The target is a pentapeptide repeat domain protein from Acaryochloridaceae, whose sequence may be one domain of a longer protein. Proteins of this family typically coil their repeats into a right-handed helix of short β-strands. The binder is a nanobody, a single antibody domain that reaches its target mainly through three loops, CDR1, CDR2 and CDR3. Both chains are numbered sequentially from their first residue as shown.

Target sequence: MRLLVYDQSRDHFALNSIHLDRGEAMMTVMNRDDFVAQYASGKRDFAGANLRGIALSEMDLSAVNFQDVYLAGADLESVDLGEANLQGSNLRGADLGGAFLQSANLKGADLRGANLMGADLREAELSDARLAAADYDRNTHFPTGFHPETAKMHLVS
Starting nanobody sequence: QVKLQESGGGLVQPGESLTLSCAVSVRNIIAFTLGWYRQAPGKQREMVASITSDGNTNYLDSVKGRFTVSRDNTKNTVKLQMNSLKPEDTAIYYCNASRRRRHGYRDYWGQGTQVTVSS

Predicted complex (target, then binder):
Amino acid sequence: MRLLVYDQSRDHFALNSIHLDRGEAMMTVMNRDDFVAQYASGKRDFAGANLRGIALSEMDLSAVNFQDVYLAGADLESVDLGEANLQGSNLRGADLGGAFLQSANLKGADLRGANLMGADLREAELSDARLAAADYDRNTHFPTGFHPETAKMHLVS
Amino acid sequence: QVKLQESGGGLVQPGESLTLSCAVSVRNIIAFTLGWYRQAPGKQREMVASITSDGNTNYLDSVKGRFTVSRDNTKNTVKLQMNSLKPEDTAIYYCNASRRRRHGYRDYWGQGTQVTVSS
Repeated sequence: MRLLVYDQSRDHFALNSIHLDRGEAMMTVMNRDDFVAQYASGKRDFAGANLRGIALSEMDLSAVNFQDVYLAGADLESVDLGEANLQGSNLRGADLGGAFLQSANLKGADLRGANLMGADLREAELSDARLAAADYDRNTHFPTGFHPETAKMHLVS
Repeated sequence: QVKLQESGGGLVQPGESLTLSCAVSVRNIIAFTLGWYRQAPGKQREMVASITSDGNTNYLDSVKGRFTVSRDNTKNTVKLQMNSLKPEDTAIYYCNASRRRRHGYRDYWGQGTQVTVSS
């Protein structure tokens, strides 16, 4: 039996898993040169873009719109993402070591396994973010009231 | 791009003082331990002083009590106050910014500033 009755009665989970895999063209990964050219031209809204594995280390990307962006495995070391919109973004395994994320919107972002050692997350919005197995160290700064142990983060001593 | 620019070097007499300053071009300065290294002719580069983001300092034994490292995280600067200078302090002094990575460290270096103490 290929499907359950729930799939038809419920929702986009079953529909999304089944139909998005079949016959649909993969969204093209934007390479660094293309991203940099668009950013240099003044583009600031990259919502939904596929930036998997992109190398953007040390760039000034403050206030960029990265809502729902795919950034899994990206190199974001020492990037400036202050005040950026990263709501719902996929940052699994991304390297955010030393990144500036003050006041960034990370609501619902997936940061599982990310490197946050030395990152500055003061005033960031972390509600509903997933942080299990993400690394932090004594130089990582969190918003008031955030508890990395409760979020199942890994302290690197 | 992380860039470091030193200033304040020069020629002085023994017993005099100099202040070195370094401007560190980075948004997230608190990710870095900042410091000063020096290299005398024919010698290897050695750490002189370091200061963590929360103010903990470490010094080369031969400069303790004479040199003071400080940082200003709002101005993105690190300074080295060098008092009671001796001819053996003659070297090129390099600003350093160092950040811990998952494996090893990421270091950034200035171009260096010459300090010469007359013999």

The site lies on loops of the target. It is rich in acids (E58, E77, D80, D120, D135, D137), with small residues such as G97, G98, A99, G113, A114 and G118 between them. F100 and M117 offer greasy surface, while N115, N139, R122, R138 and H141 add polar and basic groups. Structures and outcomes here are computed, not measured: each effect is called from how a structure prediction model rates the interface, with no laboratory test behind it.

Problem: R100 sits in the binder's CDR3. What does R100→M do to the starting design?

Solution: The candidate is predicted to bind far more weakly, so the starting design remains the best design so far. Binder R100 packs against target M117 and its side chain hydrogen-bonds to the backbone of S157. With M100 the model no longer settles on a reliable placement. Perhaps a greasy side chain suits this spot poorly.

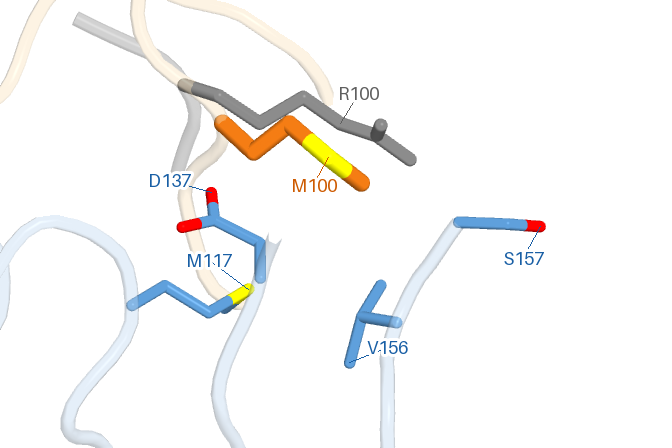
R100→M in close-up, with the old side chain gray, the new one orange, and target residues M117, D137, V156 and S157 blue. These views use one predicted model apiece and draw its polar contacts as dashes; the text goes by what most predictions agree on, which may be fewer bonds.

Problem: F32 is an aromatic residue in CDR1. What follows from F32→D?

Solution: This change is predicted to diminish binding greatly, and it is not kept. F32 makes only slight contact with target S78, and D32 leaves no dependable pose to read. So little contact cannot explain so large a loss; the greasy ring may matter more inside the binder, which is an inference.

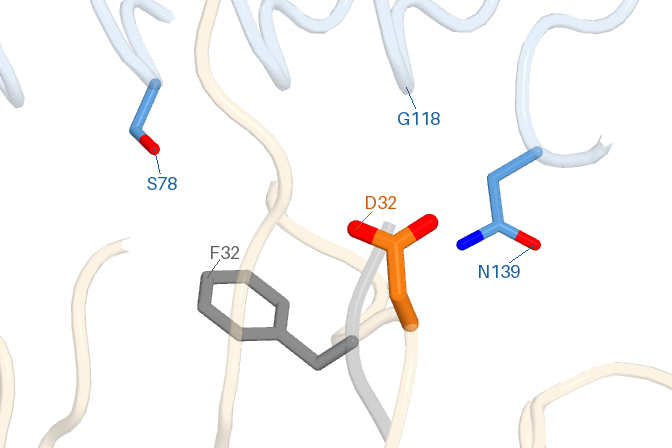
F32→D, laid onto the earlier design's pose, near target residues S78, G118 and N139.

Problem: One candidate joins a CDR1 change to a CDR3 change, T33→I + R101→H. How does it compare?

Solution: Much weaker binding is predicted, and the best design so far stands. T33 has no lasting contact with the target, whereas R101 forms a salt bridge with target E77. Neither new residue is placed with confidence. Histidine carries positive charge less reliably than arginine, a possible reason, but the pair cannot be separated.

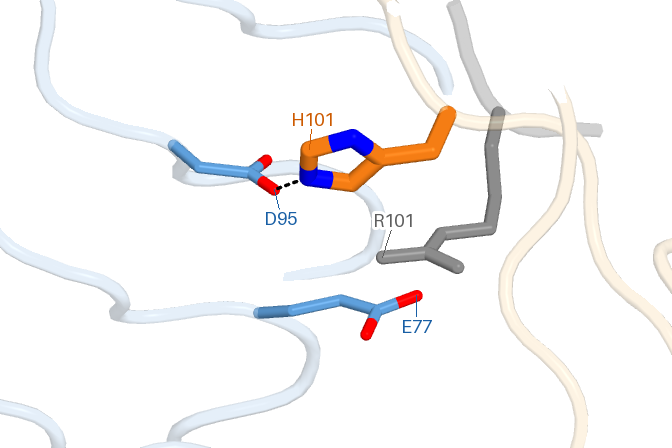
R101→H in close-up, with target residues E77 and D95.

Problem: R27 is in CDR1 and T52 in CDR2. What does R27→S + T52→S do?

Solution: The pair is predicted to bind more weakly, though without a collapse, and is set aside. R27 packs on target D80 and F100 and forms a salt bridge with D80. S27 still packs there and hydrogen-bonds to D80, but without the charge pairing. T52's faint contact with target R138 disappears. The lost charge may contribute; the pair does not prove it.

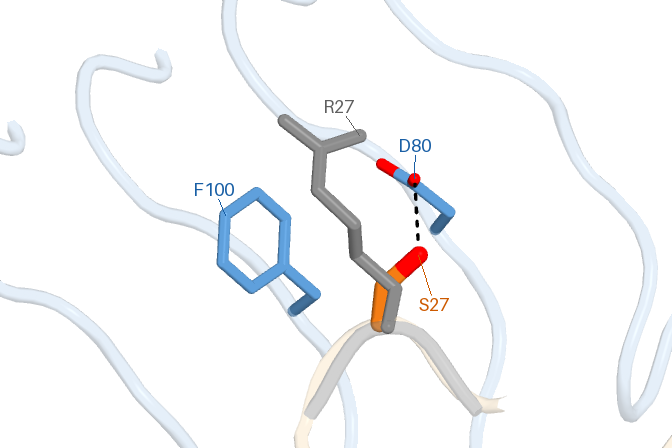
R27→S in close-up, with target residues D80 and F100.

Problem: S53 is a small polar residue in CDR2, next to the acid D54. What happens with S53→D?

Solution: Binding is predicted to be far weaker, so S53 stays. Its hydrogen bond to target N139 has no counterpart in the new model, where the interface is not confidently placed. A second negative charge beside D54 may be unwelcome, though the contacts do not show this.

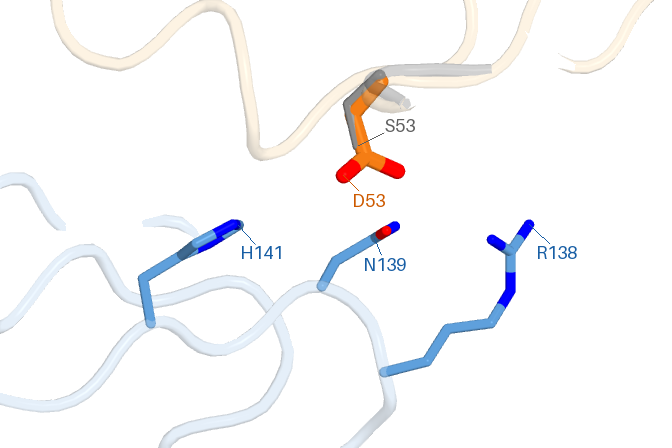
S53→D, laid onto the earlier design's pose, near target residues R138, N139 and H141.

Problem: A31 in CDR1 and R99 in CDR3 both change to longer or greasier residues, A31→L + R99→M. Does the pair help?

Solution: It does not: the candidate is predicted to bind far more weakly and is dropped. A31 packs on target G118; R99 packs on G97 and G98 and forms a salt bridge with E77. The model offers no trustworthy replacement for any of these. Leucine may be too large beside G118, but either change could be responsible.

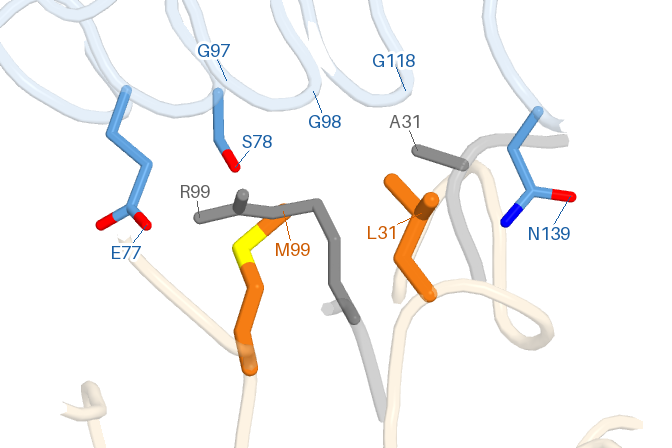
R99→M + A31→L in close-up, with target residues E77, S78, G97, G98, G118 and N139.

Problem: Two neighbouring CDR3 arginines are replaced in R99→Q + R100→Y. What is the result?

Solution: A large drop in binding is predicted, leaving the best design so far in place. The original pair supplies R99's salt bridge with target E77 and packing on G97 and G98, plus R100's packing on M117 and hydrogen bond to the S157 backbone. Since the new pose is unreliable, the contacts cannot say which change does the harm.

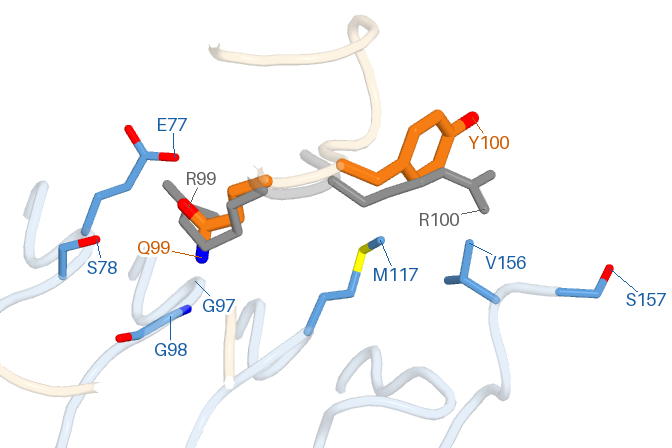
R99→Q + R100→Y, laid onto the earlier design's pose, near target residues E77, S78, G97, G98, M117, V156 and S157.

Problem: What if position 100 in CDR3 keeps no side chain at all, as in R100→G?

Solution: This candidate is predicted to bind more weakly, and R100 is retained. G100 only grazes target N115, M117 and D137. Elsewhere, T33 and the backbone of S53 gain hydrogen bonds to N139 and T52 packs on R138, but N28 loses its hydrogen bonds to the backbones of G98, A99 and G118. Glycine's lack of a side chain to anchor the loop is a likely factor.

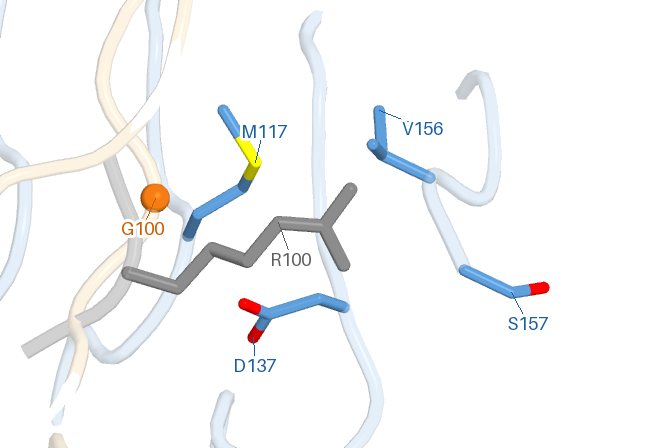
R100→G in close-up, with target residues M117, D137, V156 and S157.

Problem: D54 in CDR2 and R101 in CDR3 are both charged. What does D54→S + R101→G do?

Solution: The candidate is predicted to bind much more weakly and goes no further. D54 pairs with target R138 and R101 with target E77, both through salt bridges, and the model finds no confident arrangement without them. Neither replacement can carry the charge needed, which plausibly matters, but the two effects remain tangled.

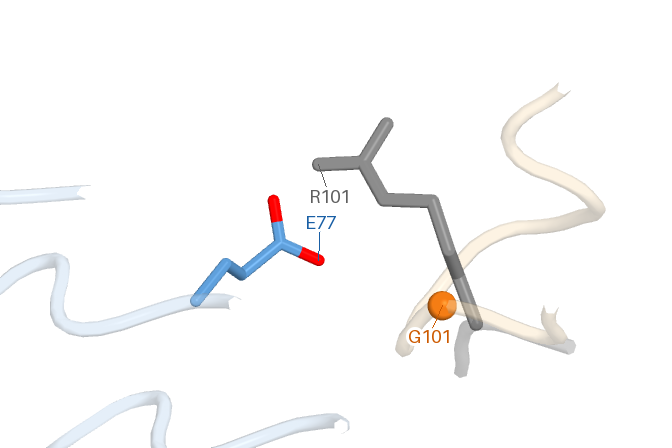
R101→G, laid onto the earlier design's pose, near target residue E77.

Problem: R102 lies in CDR3. Is R102→K, which preserves the positive charge, a safe exchange?

Solution: Not according to the model, which predicts far weaker binding; R102 is kept. It hydrogen-bonds to the backbones of target G113 and A114, packs on N115 and forms a salt bridge with D135. None of this is confidently recovered by K102. Lysine can make fewer hydrogen bonds than arginine, so charge alone may not be enough.

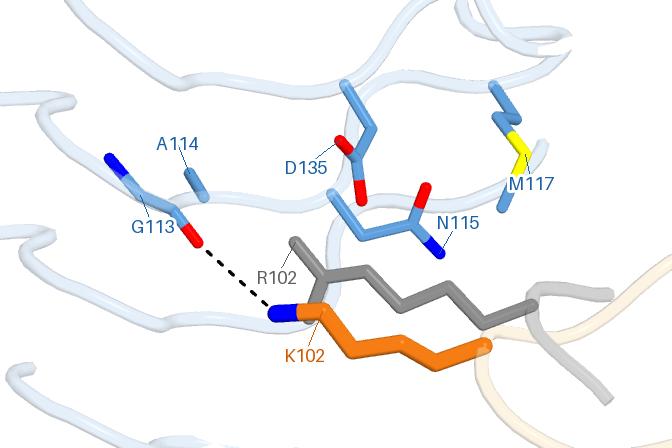
R102→K in close-up, with target residues G113, A114, N115, M117 and D135.

Problem: Position 100 in CDR3 can also take a short, neutral, polar side chain. What does R100→N do?

Solution: It is predicted to boost binding, and N100 joins the best design so far. Oddly, contact shrinks: the packing on target M117 and the hydrogen bond to the S157 backbone give way to light touches on M117 and D137. The contacts therefore do not explain the gain. A compact polar group may simply sit more easily here than a long charged one.

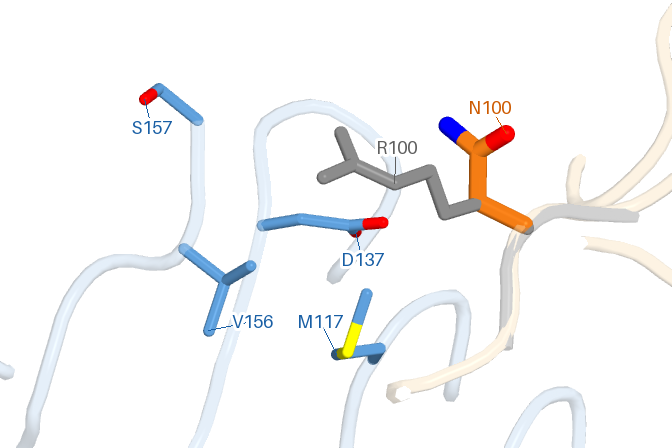
R100→N in close-up, with target residues M117, D137, V156 and S157.

Problem: Asparagine and aspartate are nearly the same size. Starting from N100, what does N100→D do?

Solution: Binding is predicted to be much weaker, so N100 stays. D100 keeps no steady contact with the target, losing the light touches on M117 and D137. The hydrogen bond from the backbone of binder V2 to E58 also goes. Negative charge near D137 probably repels.

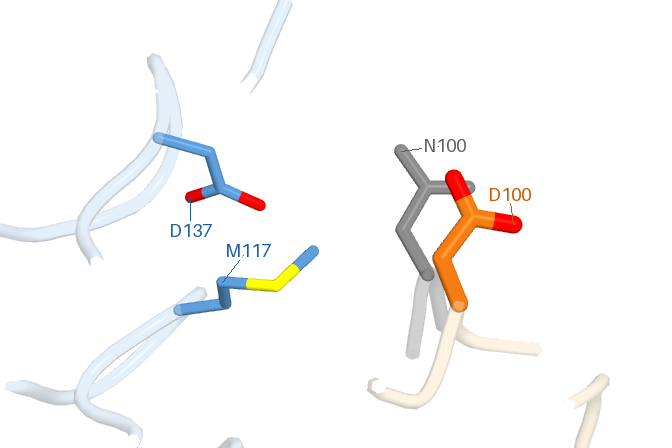
N100→D in close-up, with target residues M117 and D137.

Problem: Two adjacent CDR3 arginines change in R101→Y + R102→E. How does this fare?

Solution: The pair is predicted to diminish binding severely and is rejected. R101's salt bridge with target E77 is at stake, as are R102's salt bridge with D135, packing on N115 and hydrogen bonds to the backbones of G113 and A114. No convincing pose replaces them. Glutamate facing D135 would set like charges together, though R101→Y may share the blame.

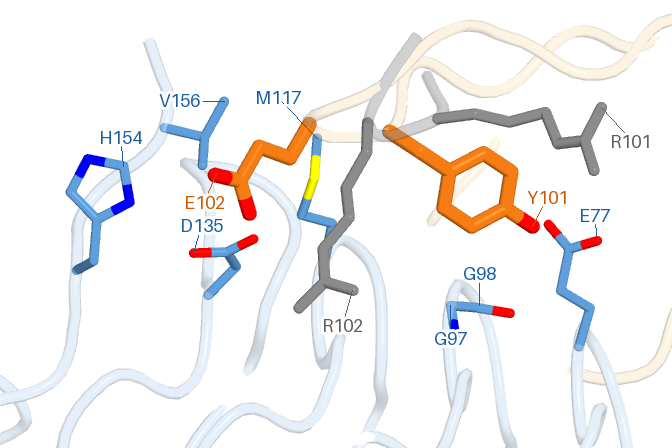
R102→E + R101→Y, laid onto the earlier design's pose, near target residues E77, G97, G98, M117, D135, H154 and V156.

Problem: A31 is already small. What happens when CDR1 loses even that methyl group, A31→G?

Solution: Far weaker binding is predicted, and A31 remains. Its packing on target G118 fades to slight contact with G118 and N139. N28 gains a hydrogen bond to D120, I30 packs on D120 and R99 hydrogen-bonds to S78, yet V2's backbone bond to E58 and N28's bonds to the G98 and A99 backbones are lost. Glycine's extra flexibility may have let the loop shift.

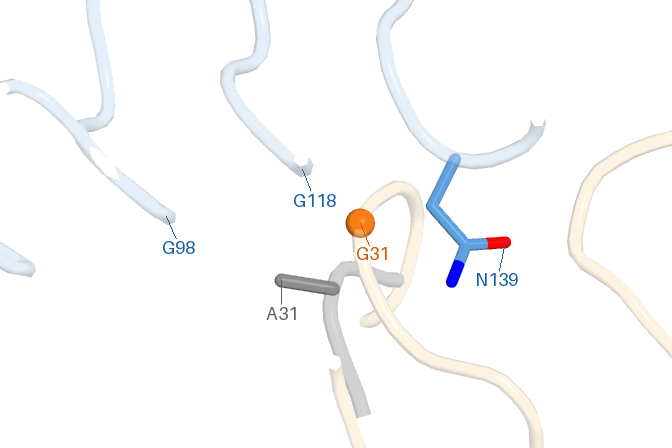
A31→G in close-up, with target residues G98, G118 and N139.

Problem: I30 is a greasy CDR1 residue. What is the effect of I30→N?

Solution: The candidate is predicted to bind more tightly and becomes the best design so far. I30 packs on target H141; N30 rests lightly near R122, N139 and H141. A polar side chain probably suits these polar and basic neighbours better, even with looser packing.

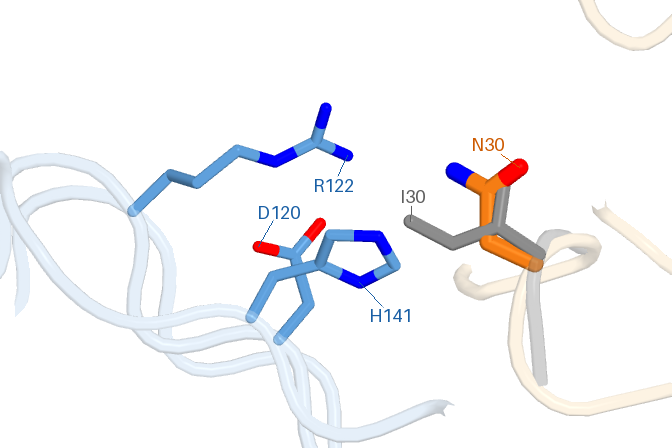
I30→N in close-up, with target residues D120, R122 and H141.

Problem: Two neighbours at the start of CDR3 change together, S98→K + R99→L. What does the pair do?

Solution: Together they are predicted to boost binding, and both are carried forward. Position 98 has no steady target contact before or after. R99 gives up its salt bridge with target E77 and packing on G97, while L99 packs on E77. The contacts do not account for the gain; K98's positive charge near an acidic surface might help, but the pair hides each share.

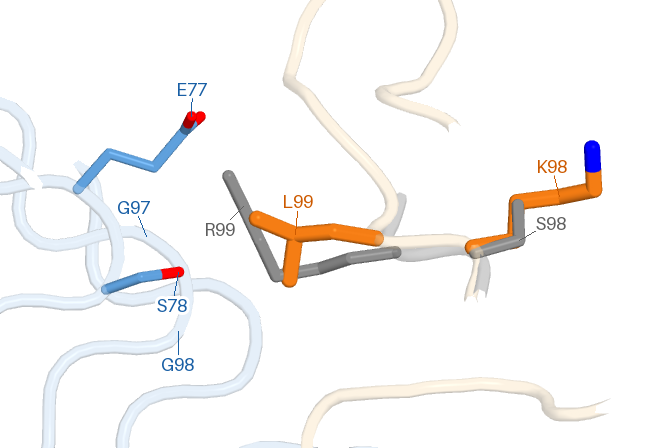
R99→L + S98→K in close-up, with target residues E77, S78, G97 and G98.

Problem: T52 sits at the edge of the contact in CDR2. Does T52→L matter?

Solution: Hardly: predicted binding is essentially unchanged, and T52 is kept. Both side chains only brush target R138, so a small effect is unsurprising.

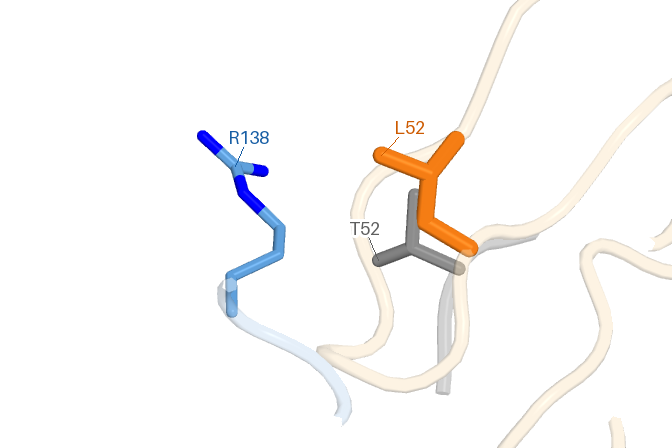
T52→L in close-up, with target residue R138.

Problem: What if position 98 turns acidic while arginine returns beside it, K98→E + L99→R?

Solution: Weaker binding is predicted, so K98 and L99 stay. R99 regains its salt bridge with target E77 and its packing on G97, yet that does not rescue the candidate. E98, like K98, has no steady contact. Its negative charge near an acidic site may be a cost, but the paired changes leave this open.

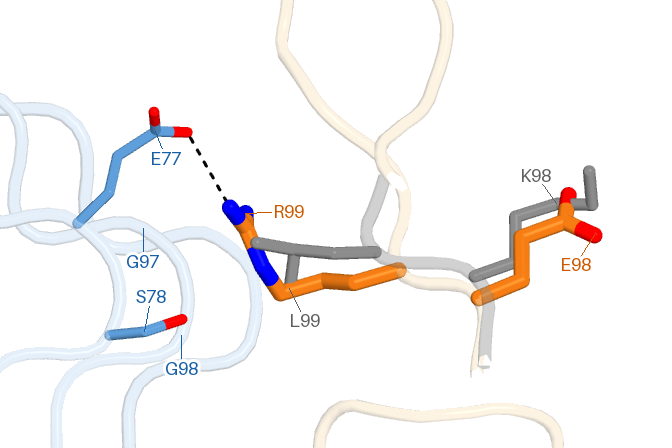
L99→R + K98→E in close-up, with target residues E77, S78, G97 and G98.

The overall best design carries R100→N, I30→N, S98→K and R99→L, and is predicted to bind far more tightly than the starting design.

Final nanobody sequence: QVKLQESGGGLVQPGESLTLSCAVSVRNINAFTLGWYRQAPGKQREMVASITSDGNTNYLDSVKGRFTVSRDNTKNTVKLQMNSLKPEDTAIYYCNAKLNRRHGYRDYWGQGTQVTVSS

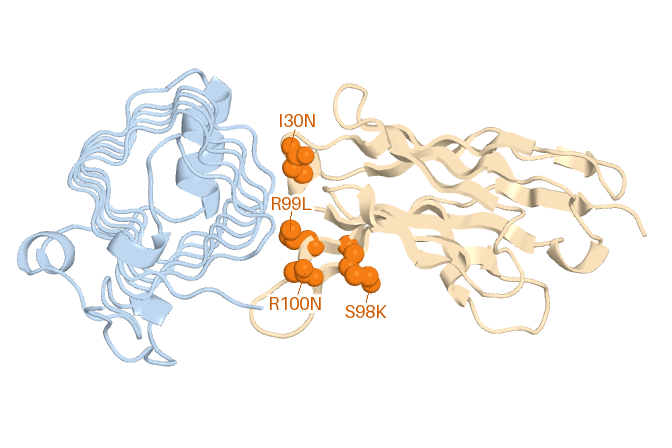
The whole final complex, with the target pale blue, the binder pale orange, and the side chains that differ from the start shown as orange spheres.

What does this target want from a binder? The predictions favor positive charge placed precisely against its acids. R102 is the clearest case: even lysine fails there. R101, facing E77, is best left alone, since every candidate that alters it does badly, though always alongside another change. R27 opposite D80 looks useful on similar, paired evidence, as does the reverse pairing of binder D54 with target R138.

More arginine is not always better. Position 100 favors small, neutral, polar asparagine over arginine, methionine, glycine or aspartate, and positions 98 and 99 do best as lysine and leucine together, with their separate roles unresolved. In CDR1, position 30 favors asparagine over isoleucine, position 31 favors alanine over glycine, and F32 should not become an acid. In CDR2, S53 should not become aspartate, while position 52 tolerates leucine. N28, R106, Y108 and V2 also make contacts in the final model, but were never varied, so their importance is untested. Above all, the predictions advise against adding negative charge near the target's acids, and against judging a change by its contact alone.